The target is a STAS/SEC14 domain-containing protein from Gammaproteobacteria, possibly a single domain of it.

Target sequence: MQHGLNDVELQGNLFICRPKGAFNLEGVTEYETKFAHMAATLKGQVWGILNIYHDYETGGPDVQQRIWSQFNWSANHGCDFIGFVICNPLHEFAAKQTIKGIDIKQMKTFHDEPSAFAWIEQALQEANA

Starting nanobody, numbered sequentially along the chain: QVQLVESGGGVVQTGDSLMLSCTVSGHTGSIIIAGWFRQTPRKQREFVAAITWSDGATIYGNSVKGRFTVSRDNAKNMVYLRMNSLKPEDTAVYFCAVLIYIPLSGSSSRTYIYWGQGTQVTVSS

Structure prediction before any mutation:
């Protein structure tokens, strides 16, 4: 049985991810499948991911390794921008450690959605101009 | 029941050092991050420092960077805060906090933040 839900939406070249709850490997696998189908439409484009963590409760070490692998794959396949909407300092630190060592062009954290959307939409517009 | 117990608070003078300890007991999950917050009567709780349990990476609030050091002892389930060059502005109740992942087989596993009851640090002029 999967744990965790991620409402993944692709708007143009921006993934908007709203994970909810704590994830197990089954929950991560379901999310990875959705993501892979959508990402296939973006070959040759610069794209981004915005993670909105209002209700996200993370996952264990095995889940965090799978998340690392997906961000690493993304960074090597056209994803230049990753944003996080997080208000909790401990969760923010956890998120930054999850992507440690990944060569992402720009990564930023925000305390509100409007600021995050403004940044990443502008960044993507400039990168694909 | 998860319990966090702080110790080591007290009254010291400007320029002194002090070490706080926090013992984490009663948990059945994995500590992911441990940290310290502080609060004065008229302000919201301020982030001080945090450390990842597995690899010891640290982060500090701007007001304490360079003066405070967070550390942990995985074997003893303890978190420490060494506070050097103390200032009157550091006077506060200091709280230990931990982020613990608890795997459950049912509907969801959960990540929880647990808080200690706090220990008073007072820095005299």
């Amino acid at each position: 049985m999967q744990h965790g839900l991620n409402d993944v939406e692709l708007q143009g070249n921006l993934f908007i991810c709203r994970p909810k709850g704590a994830f197990n490997l089954e929950g991560v696998t379901e999310y990875e499948t959705k993501f892979a189908h959508m990402a296939a439409t973006l070959k040759g484009q610069v794209w981004g991911i915005l993670n909105i963590y209002h209700d996200y409760e993370t996952g264990g070490p095995d889940v965090q390794q799978r998340i690392w692998s997906q961000f690493n794959w993304s960074a090597n396949h056209g994803c230049d921008f990753i944003g996080f909407v997080i208000c909790n300092p401990l969760h923010e630190f956890a998120a930054k450690q999850t992507i440690k060592g990944i060569d992402i062009k720009q990564m930023k954290t925000f305390h509100d959605e409007p600021s995050a959307f403004a940044w990443i939409e502008q960044a993507l517009q400039e990168a694909n101009a | 029941q998860v319990q966090l117990v702080e110790s080591g608070g007290g009254v010291v003078q400007t320029g002194d050092s002090l070490m706080l300890s926090c013992t984490v007991s009663g948990h059945t999950g994995s500590i992911i991050i441990a940290g310290w917050f502080r609060q004065t009567p008229r302000k919201q709780r301020e982030f001080v420092a945090a450390i990842t349990w597995s690899d010891g990476a640290t982060i500090y609030g701007n007001s304490v960077k360079g003066r405070f050091t967070v550390s942990r002892d995985n074997a003893k389930n303890m978190v420490y805060l060494r506070m050097n060059s103390l200032k009157p502005e550091d006077t506060a109740v200091y709280f230990c906090a931990v982020l613990i992942y608890i795997p459950l087989s049912g509907s969801s596993s959960r990540t929880y933040i647990y808080w200690g009851q706090g220990t008073q640090v007072t820095v005299s002029s």

All structures and binding outcomes here are computer predictions, not measurements.

## Step 1: T58->L and S105->G

The variant with T58->L in the binder's CDR2 and S105->G in CDR3 is predicted to bind worse than the starting design. Neither molecule settles into a reliable pose on the target, so contacts cannot explain the difference. The start remains the running best.

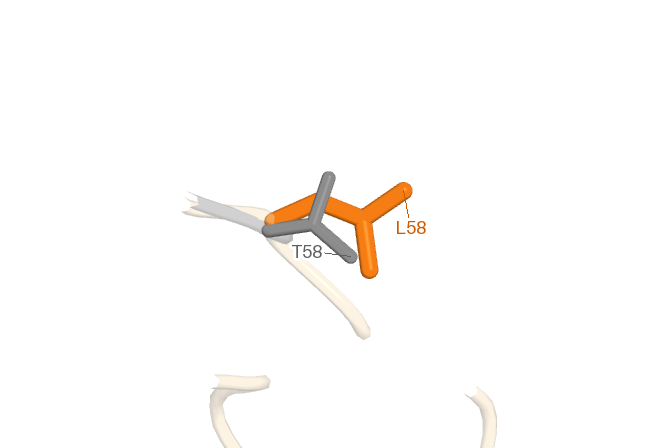
T58->L, with the old binder overlaid on the new pose, old side chain gray and new orange; target residues, blue in these close-ups, are too distant to appear. These views use one predicted model apiece and draw its polar contacts as dashes; only those that persist from model to model count as bonds in the text.

## Step 2: I32->T and L99->R

Combining I32->T in CDR1 with L99->R in CDR3 gives poorer predicted binding. Both swaps make a hydrophobic position more polar, but with the pose still uncertain, neither can be tied to a lost contact. Both are dropped.

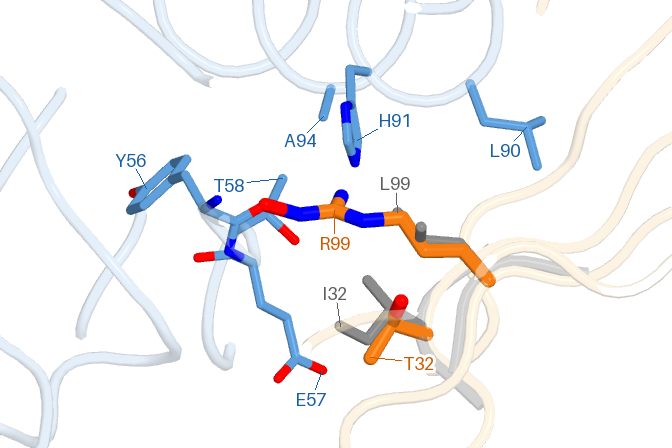
L99->R and I32->T near target E57, L90 and H91, with the old binder overlaid on the new pose.

## Step 3: A57->L

The bottom line on A57->L is weaker expected binding. Extra hydrophobic bulk at this CDR2 position produces no dependable pose, and alanine stays.

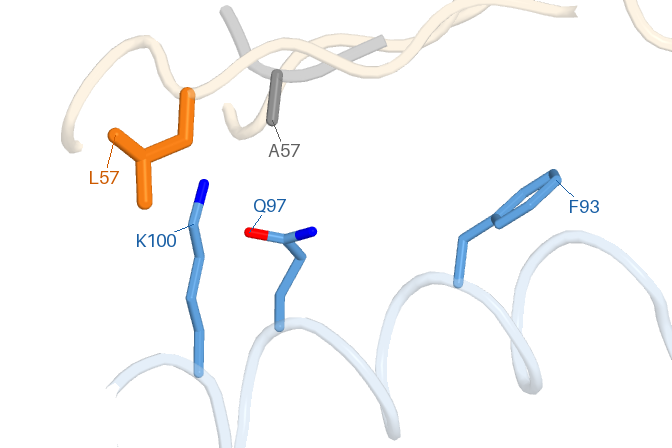
A57->L with target F93, Q97 and K100.

## Step 4: I59->L, Y101->H and T111->S

With I59->L in CDR2 and Y101->H and T111->S in CDR3, the binder is predicted to bind about equally well. Its placement remains unresolved, so the tie says little about what these positions tolerate. The running best is unchanged.

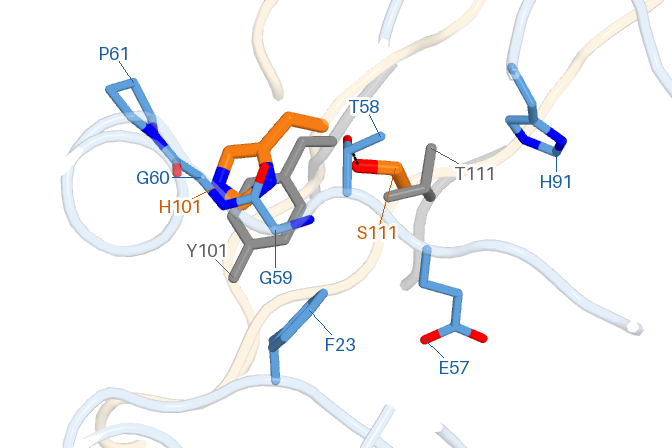
Y101->H and T111->S near target E57, T58, G59 and G60.

## Step 5: A57->P

The A57->P variant shows poorer binding in the prediction. Proline restricts the backbone and removes an amide hydrogen, though without a trustworthy pose the cause is unknown. The swap is discarded.

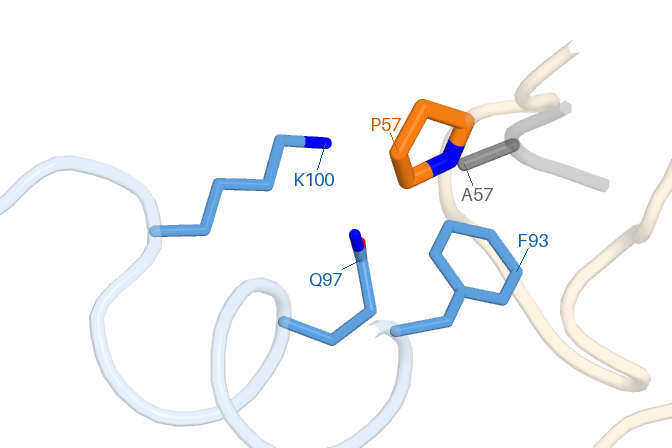
A57->P with target F93, Q97 and K100.

## Step 6: T52->N and S109->Q

For T52->N in CDR2 with S109->Q in CDR3, the net result is improved predicted binding. A credible pose now emerges. Binder N52 rests against target F93 and hydrogen-bonds to target Q97, while binder Q109 only grazes target A22 and D62.

F93 and Q97 lie about one turn apart on a helix, and a short amide side chain seems well suited to touching the ring of one while pairing with the amide of the other. The swaps arrive together, so their shares of the gain are unknown. Both enter the running best.

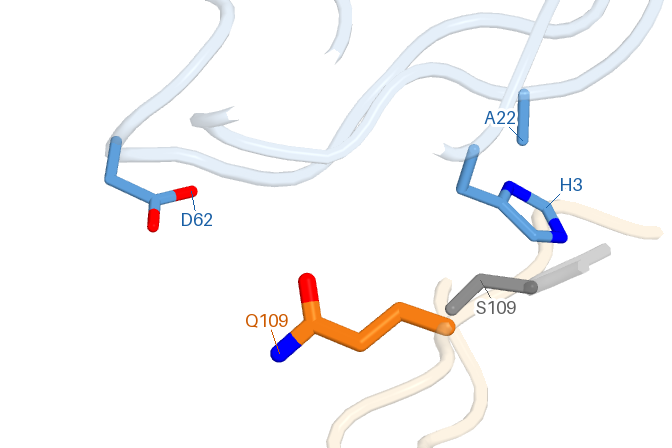
S109->Q with target H3, A22 and D62.

## Step 7: I32->G, N52->P and L99->Y

The variant carrying I32->G, N52->P and L99->Y is predicted to bind far worse. In the running best, binder I32 brushes target Q64, binder N52 engages target F93 and Q97, and binder L99 packs against target H91. After the swaps, no reliable pose remains. Proline cannot reproduce the asparagine's side-chain hydrogen bond, but any of the three changes could contribute, and none is kept.

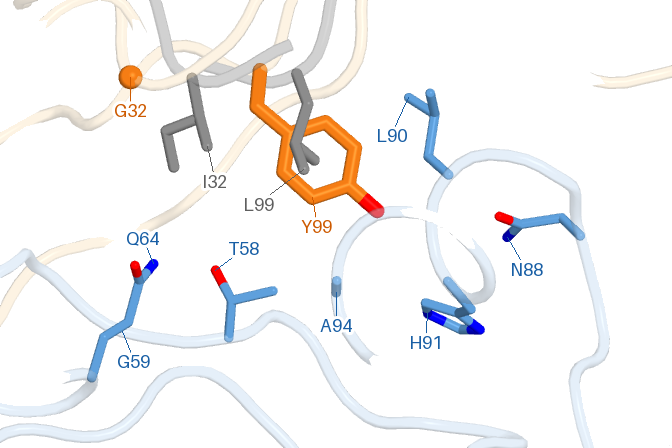
L99->Y and I32->G near target Q64, L90 and H91.

## Step 8: I33->L and T58->I

Pairing I33->L in CDR1 with T58->I in CDR2 gives much poorer modelled binding. Binder I33 had nestled against target F93 and A94, with binder T58 at the fringe of that same F93, and now the pose is lost. Leucine branches farther from the backbone than isoleucine and may fit this helix surface badly, although the swap at 58 could equally be responsible. Both are rejected.

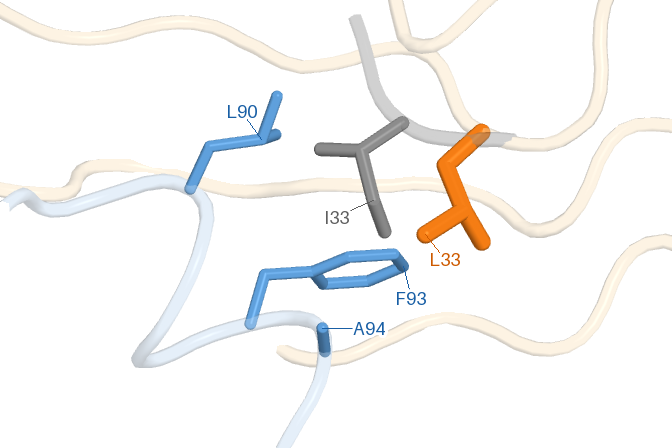
I33->L with target L90, F93 and A94.

## Step 9: A57->D

The bottom line on A57->D is improved predicted binding. Alanine made only glancing contact with target F93, Q97 and K100. Aspartate forms a salt bridge with that lysine, and binder N52 now also packs against target Q97.

This single swap suggests that position 57 benefits from a negative charge facing the lysine, something neither leucine nor proline could offer on the starting design. D57 joins the running best.

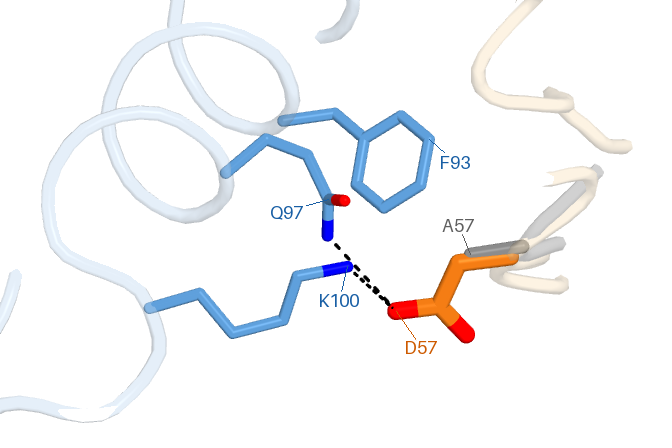
A57->D with target F93, Q97 and K100.

## Step 10: D55->T, Y101->H and Q109->Y

With D55->T in CDR2 and Y101->H and Q109->Y in CDR3, the binder is expected to bind worse. Binder D55 gives up its own salt bridge to target K100, leaving a threonine that just reaches target Q97. Binder H101 keeps the tyrosine's contacts with target G59 and G60, and adds packing on target T58 and a hydrogen bond to the G59 backbone. Binder Y109 lies against target G60 and P61 but lacks the glutamine's hydrogen bond to the G60 backbone.

Elsewhere, binder R110 gains packing on target E57, and binder S107 loses packing on target N24. The lost polar interactions may outweigh the gains, but no single swap can be blamed. The running best stands.

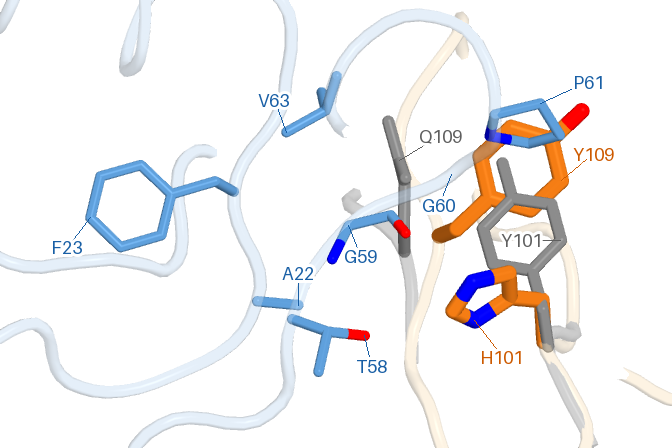
Q109->Y and Y101->H near target T58, G59, G60 and P61.

## Step 11: A97->P

The A97->P variant, altered at the base of CDR3, shows poorer predicted binding. Proline turns a faint contact with target L90 into real packing, and binder I33 also reaches that leucine. However, binder S107 loses a hydrogen bond and its packing with target N24. A constraint at the loop's base plausibly shifts residues farther along it, costing more than the local gain. Alanine is retained.

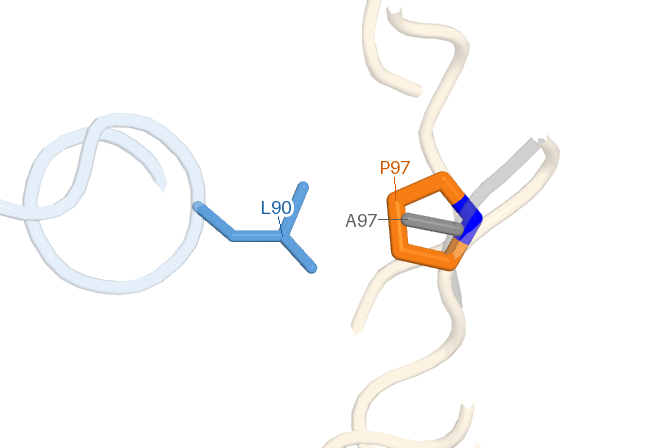
A97->P with target L90.

## Step 12: L99->F

For L99->F, the net result is weaker computed binding. Phenylalanine keeps the leucine's contact with target H91 and extends to target A94, while binder S107 stops packing against target N24. These contacts do not clearly explain the decline. The site may have little room for a larger side chain, which would also fit the earlier variants containing arginine or tyrosine here. Leucine stays.

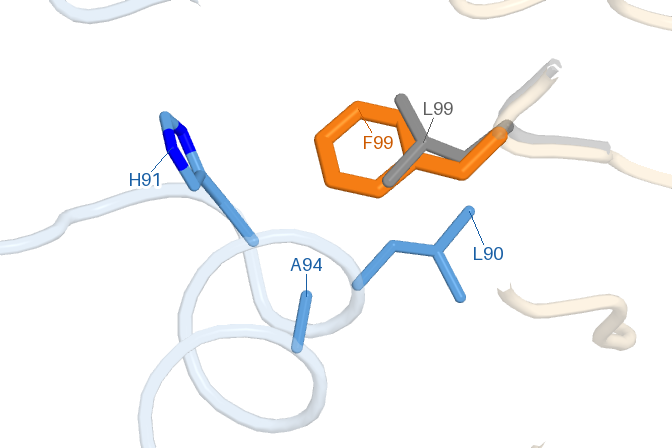
L99->F with target L90, H91 and A94.

## Step 13: N52->V, D57->Q and S107->D

The variant with N52->V, D57->Q and S107->D is predicted to bind far worse. No dependable pose survives. The swaps remove the binder amide that bonded to target Q97, the charge that paired with target K100, and the small CDR3 serine that hydrogen-bonded to target N24. With three anchors altered at once, the damage cannot be apportioned, and all three swaps are dropped.

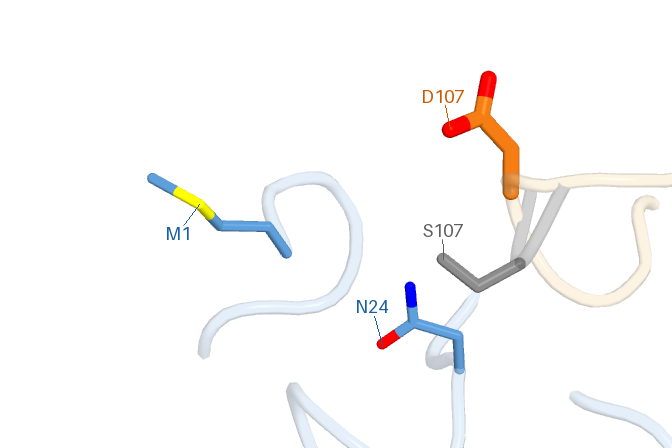
S107->D near target M1 and N24, with the variant overlaid on the earlier design's pose.

## Step 14: N52->V

N52->V alone gives much poorer predicted binding. The pose again disappears, so this swap is enough to account for the previous failure, leaving Q57 and D107 unjudged. Valine could in principle pack against target F93, but it cannot hydrogen-bond to target Q97. Like the original threonine, it also branches next to the backbone, so both shape and polarity may matter. N52 stays.

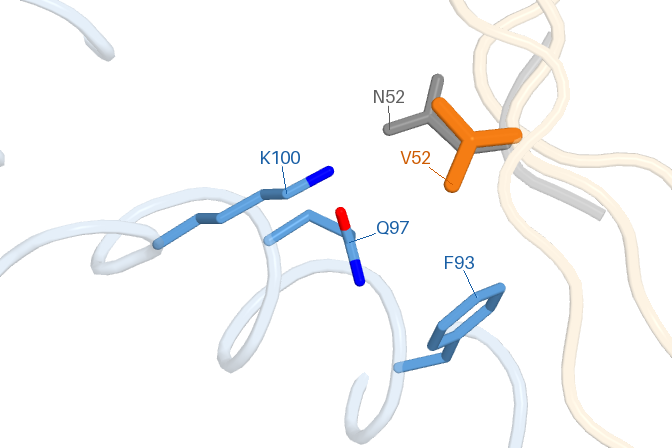
N52->V with target F93, Q97 and K100.

## Step 15: N52->E and T58->I

The bottom line on N52->E with T58->I is far weaker expected binding. The asparagine's hold on target F93 and Q97 and the threonine's light touch on F93 give way to an uncertain pose. Glutamate is polar, but it is also longer, charged and unable to donate a side-chain hydrogen bond. That may make it a poor substitute, though T58->I also featured in step 8 and could be at fault. Neither is kept.

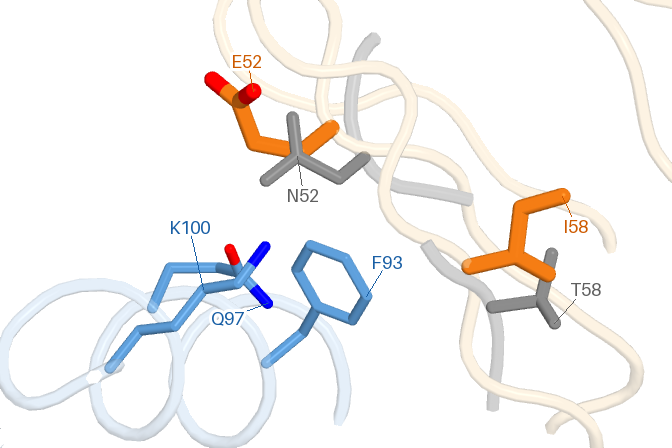
N52->E and T58->I with target F93, Q97 and K100.

## Step 16: S30->G, D55->N and R110->K

With S30->G in CDR1, D55->N in CDR2 and R110->K in CDR3, the binder is predicted to bind far better. Position 30 makes no consistent target contact before or after. Binder N55 trades the salt bridge with target K100 for a hydrogen bond to target Q97, while binder D57 still pairs with the lysine. Binder K110 forms a salt bridge with target E57, which arginine had only skimmed.

Binder I32 also gains packing on target G59, and binder I33 on target L90. Binder S107 loses packing on target N24 but gains a backbone-to-backbone hydrogen bond with target L25. Better-placed polar partners may tighten the whole interface, though no swap is isolated. Evidently the design can do without both the charge at 55 and the N24 packing. All three swaps are carried forward.

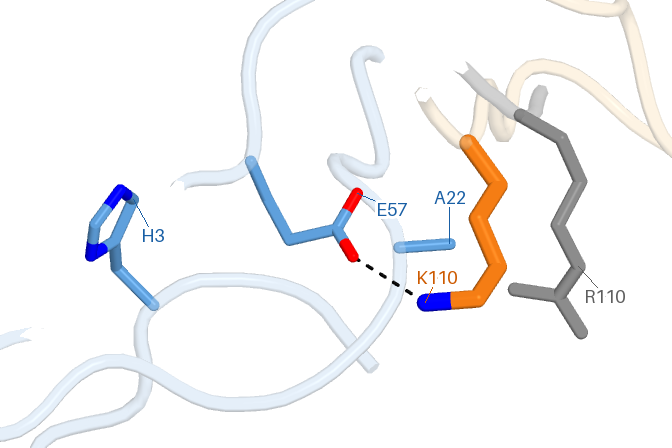
R110->K with target H3, A22 and E57.

This last variant is the best overall. It combines S30->G, T52->N, D55->N, A57->D, S109->Q and R110->K, has a confidently modelled interface, and is predicted to bind far better than the start.

Final sequence: QVQLVESGGGVVQTGDSLMLSCTVSGHTGGIIIAGWFRQTPRKQREFVAAINWSNGDTIYGNSVKGRFTVSRDNAKNMVYLRMNSLKPEDTAVYFCAVLIYIPLSGSSQKTYIYWGQGTQVTVSS

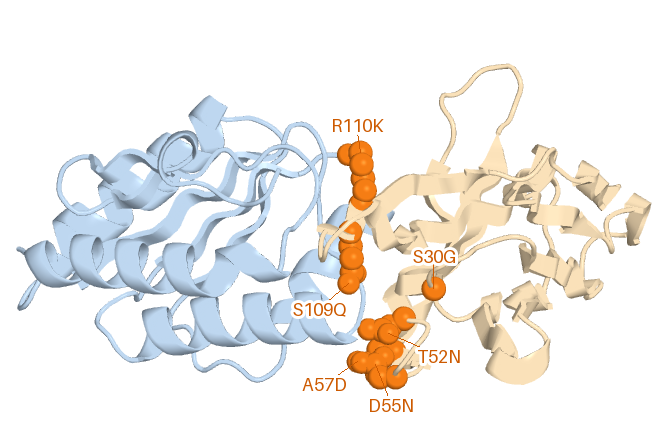
The final complex, with the target pale blue, the binder pale orange and side chains that differ from the start as orange spheres.

The predictions favor a binder that covers the target's P89 to A94 helical patch with hydrophobic side chains: I33, A50, I59, L99 and I113, along with framework F37 and F47. Next to that patch, they favor short polar groups. Binder N52, N55 and D57 all hydrogen-bond to target Q97, and D57 pairs with target K100. Single swaps give the firmest support for asparagine at 52 and aspartate at 57.

Across the target's Y56 to V63 stretch, the favored design packs I32 and Y101 against the glycine-containing loop, places a positive K110 opposite target E57, and supplies hydrogen bonds from Q109 and T111. Its small S107 bonds to target N24 and the backbone just beyond.

The predictions argue against valine at binder position 52, proline at 97, phenylalanine at 99 and, on the starting design, leucine or proline at 57. Added packing alone is a poor guide, and the favored design matches a close hydrophobic fit with well-placed polar partners.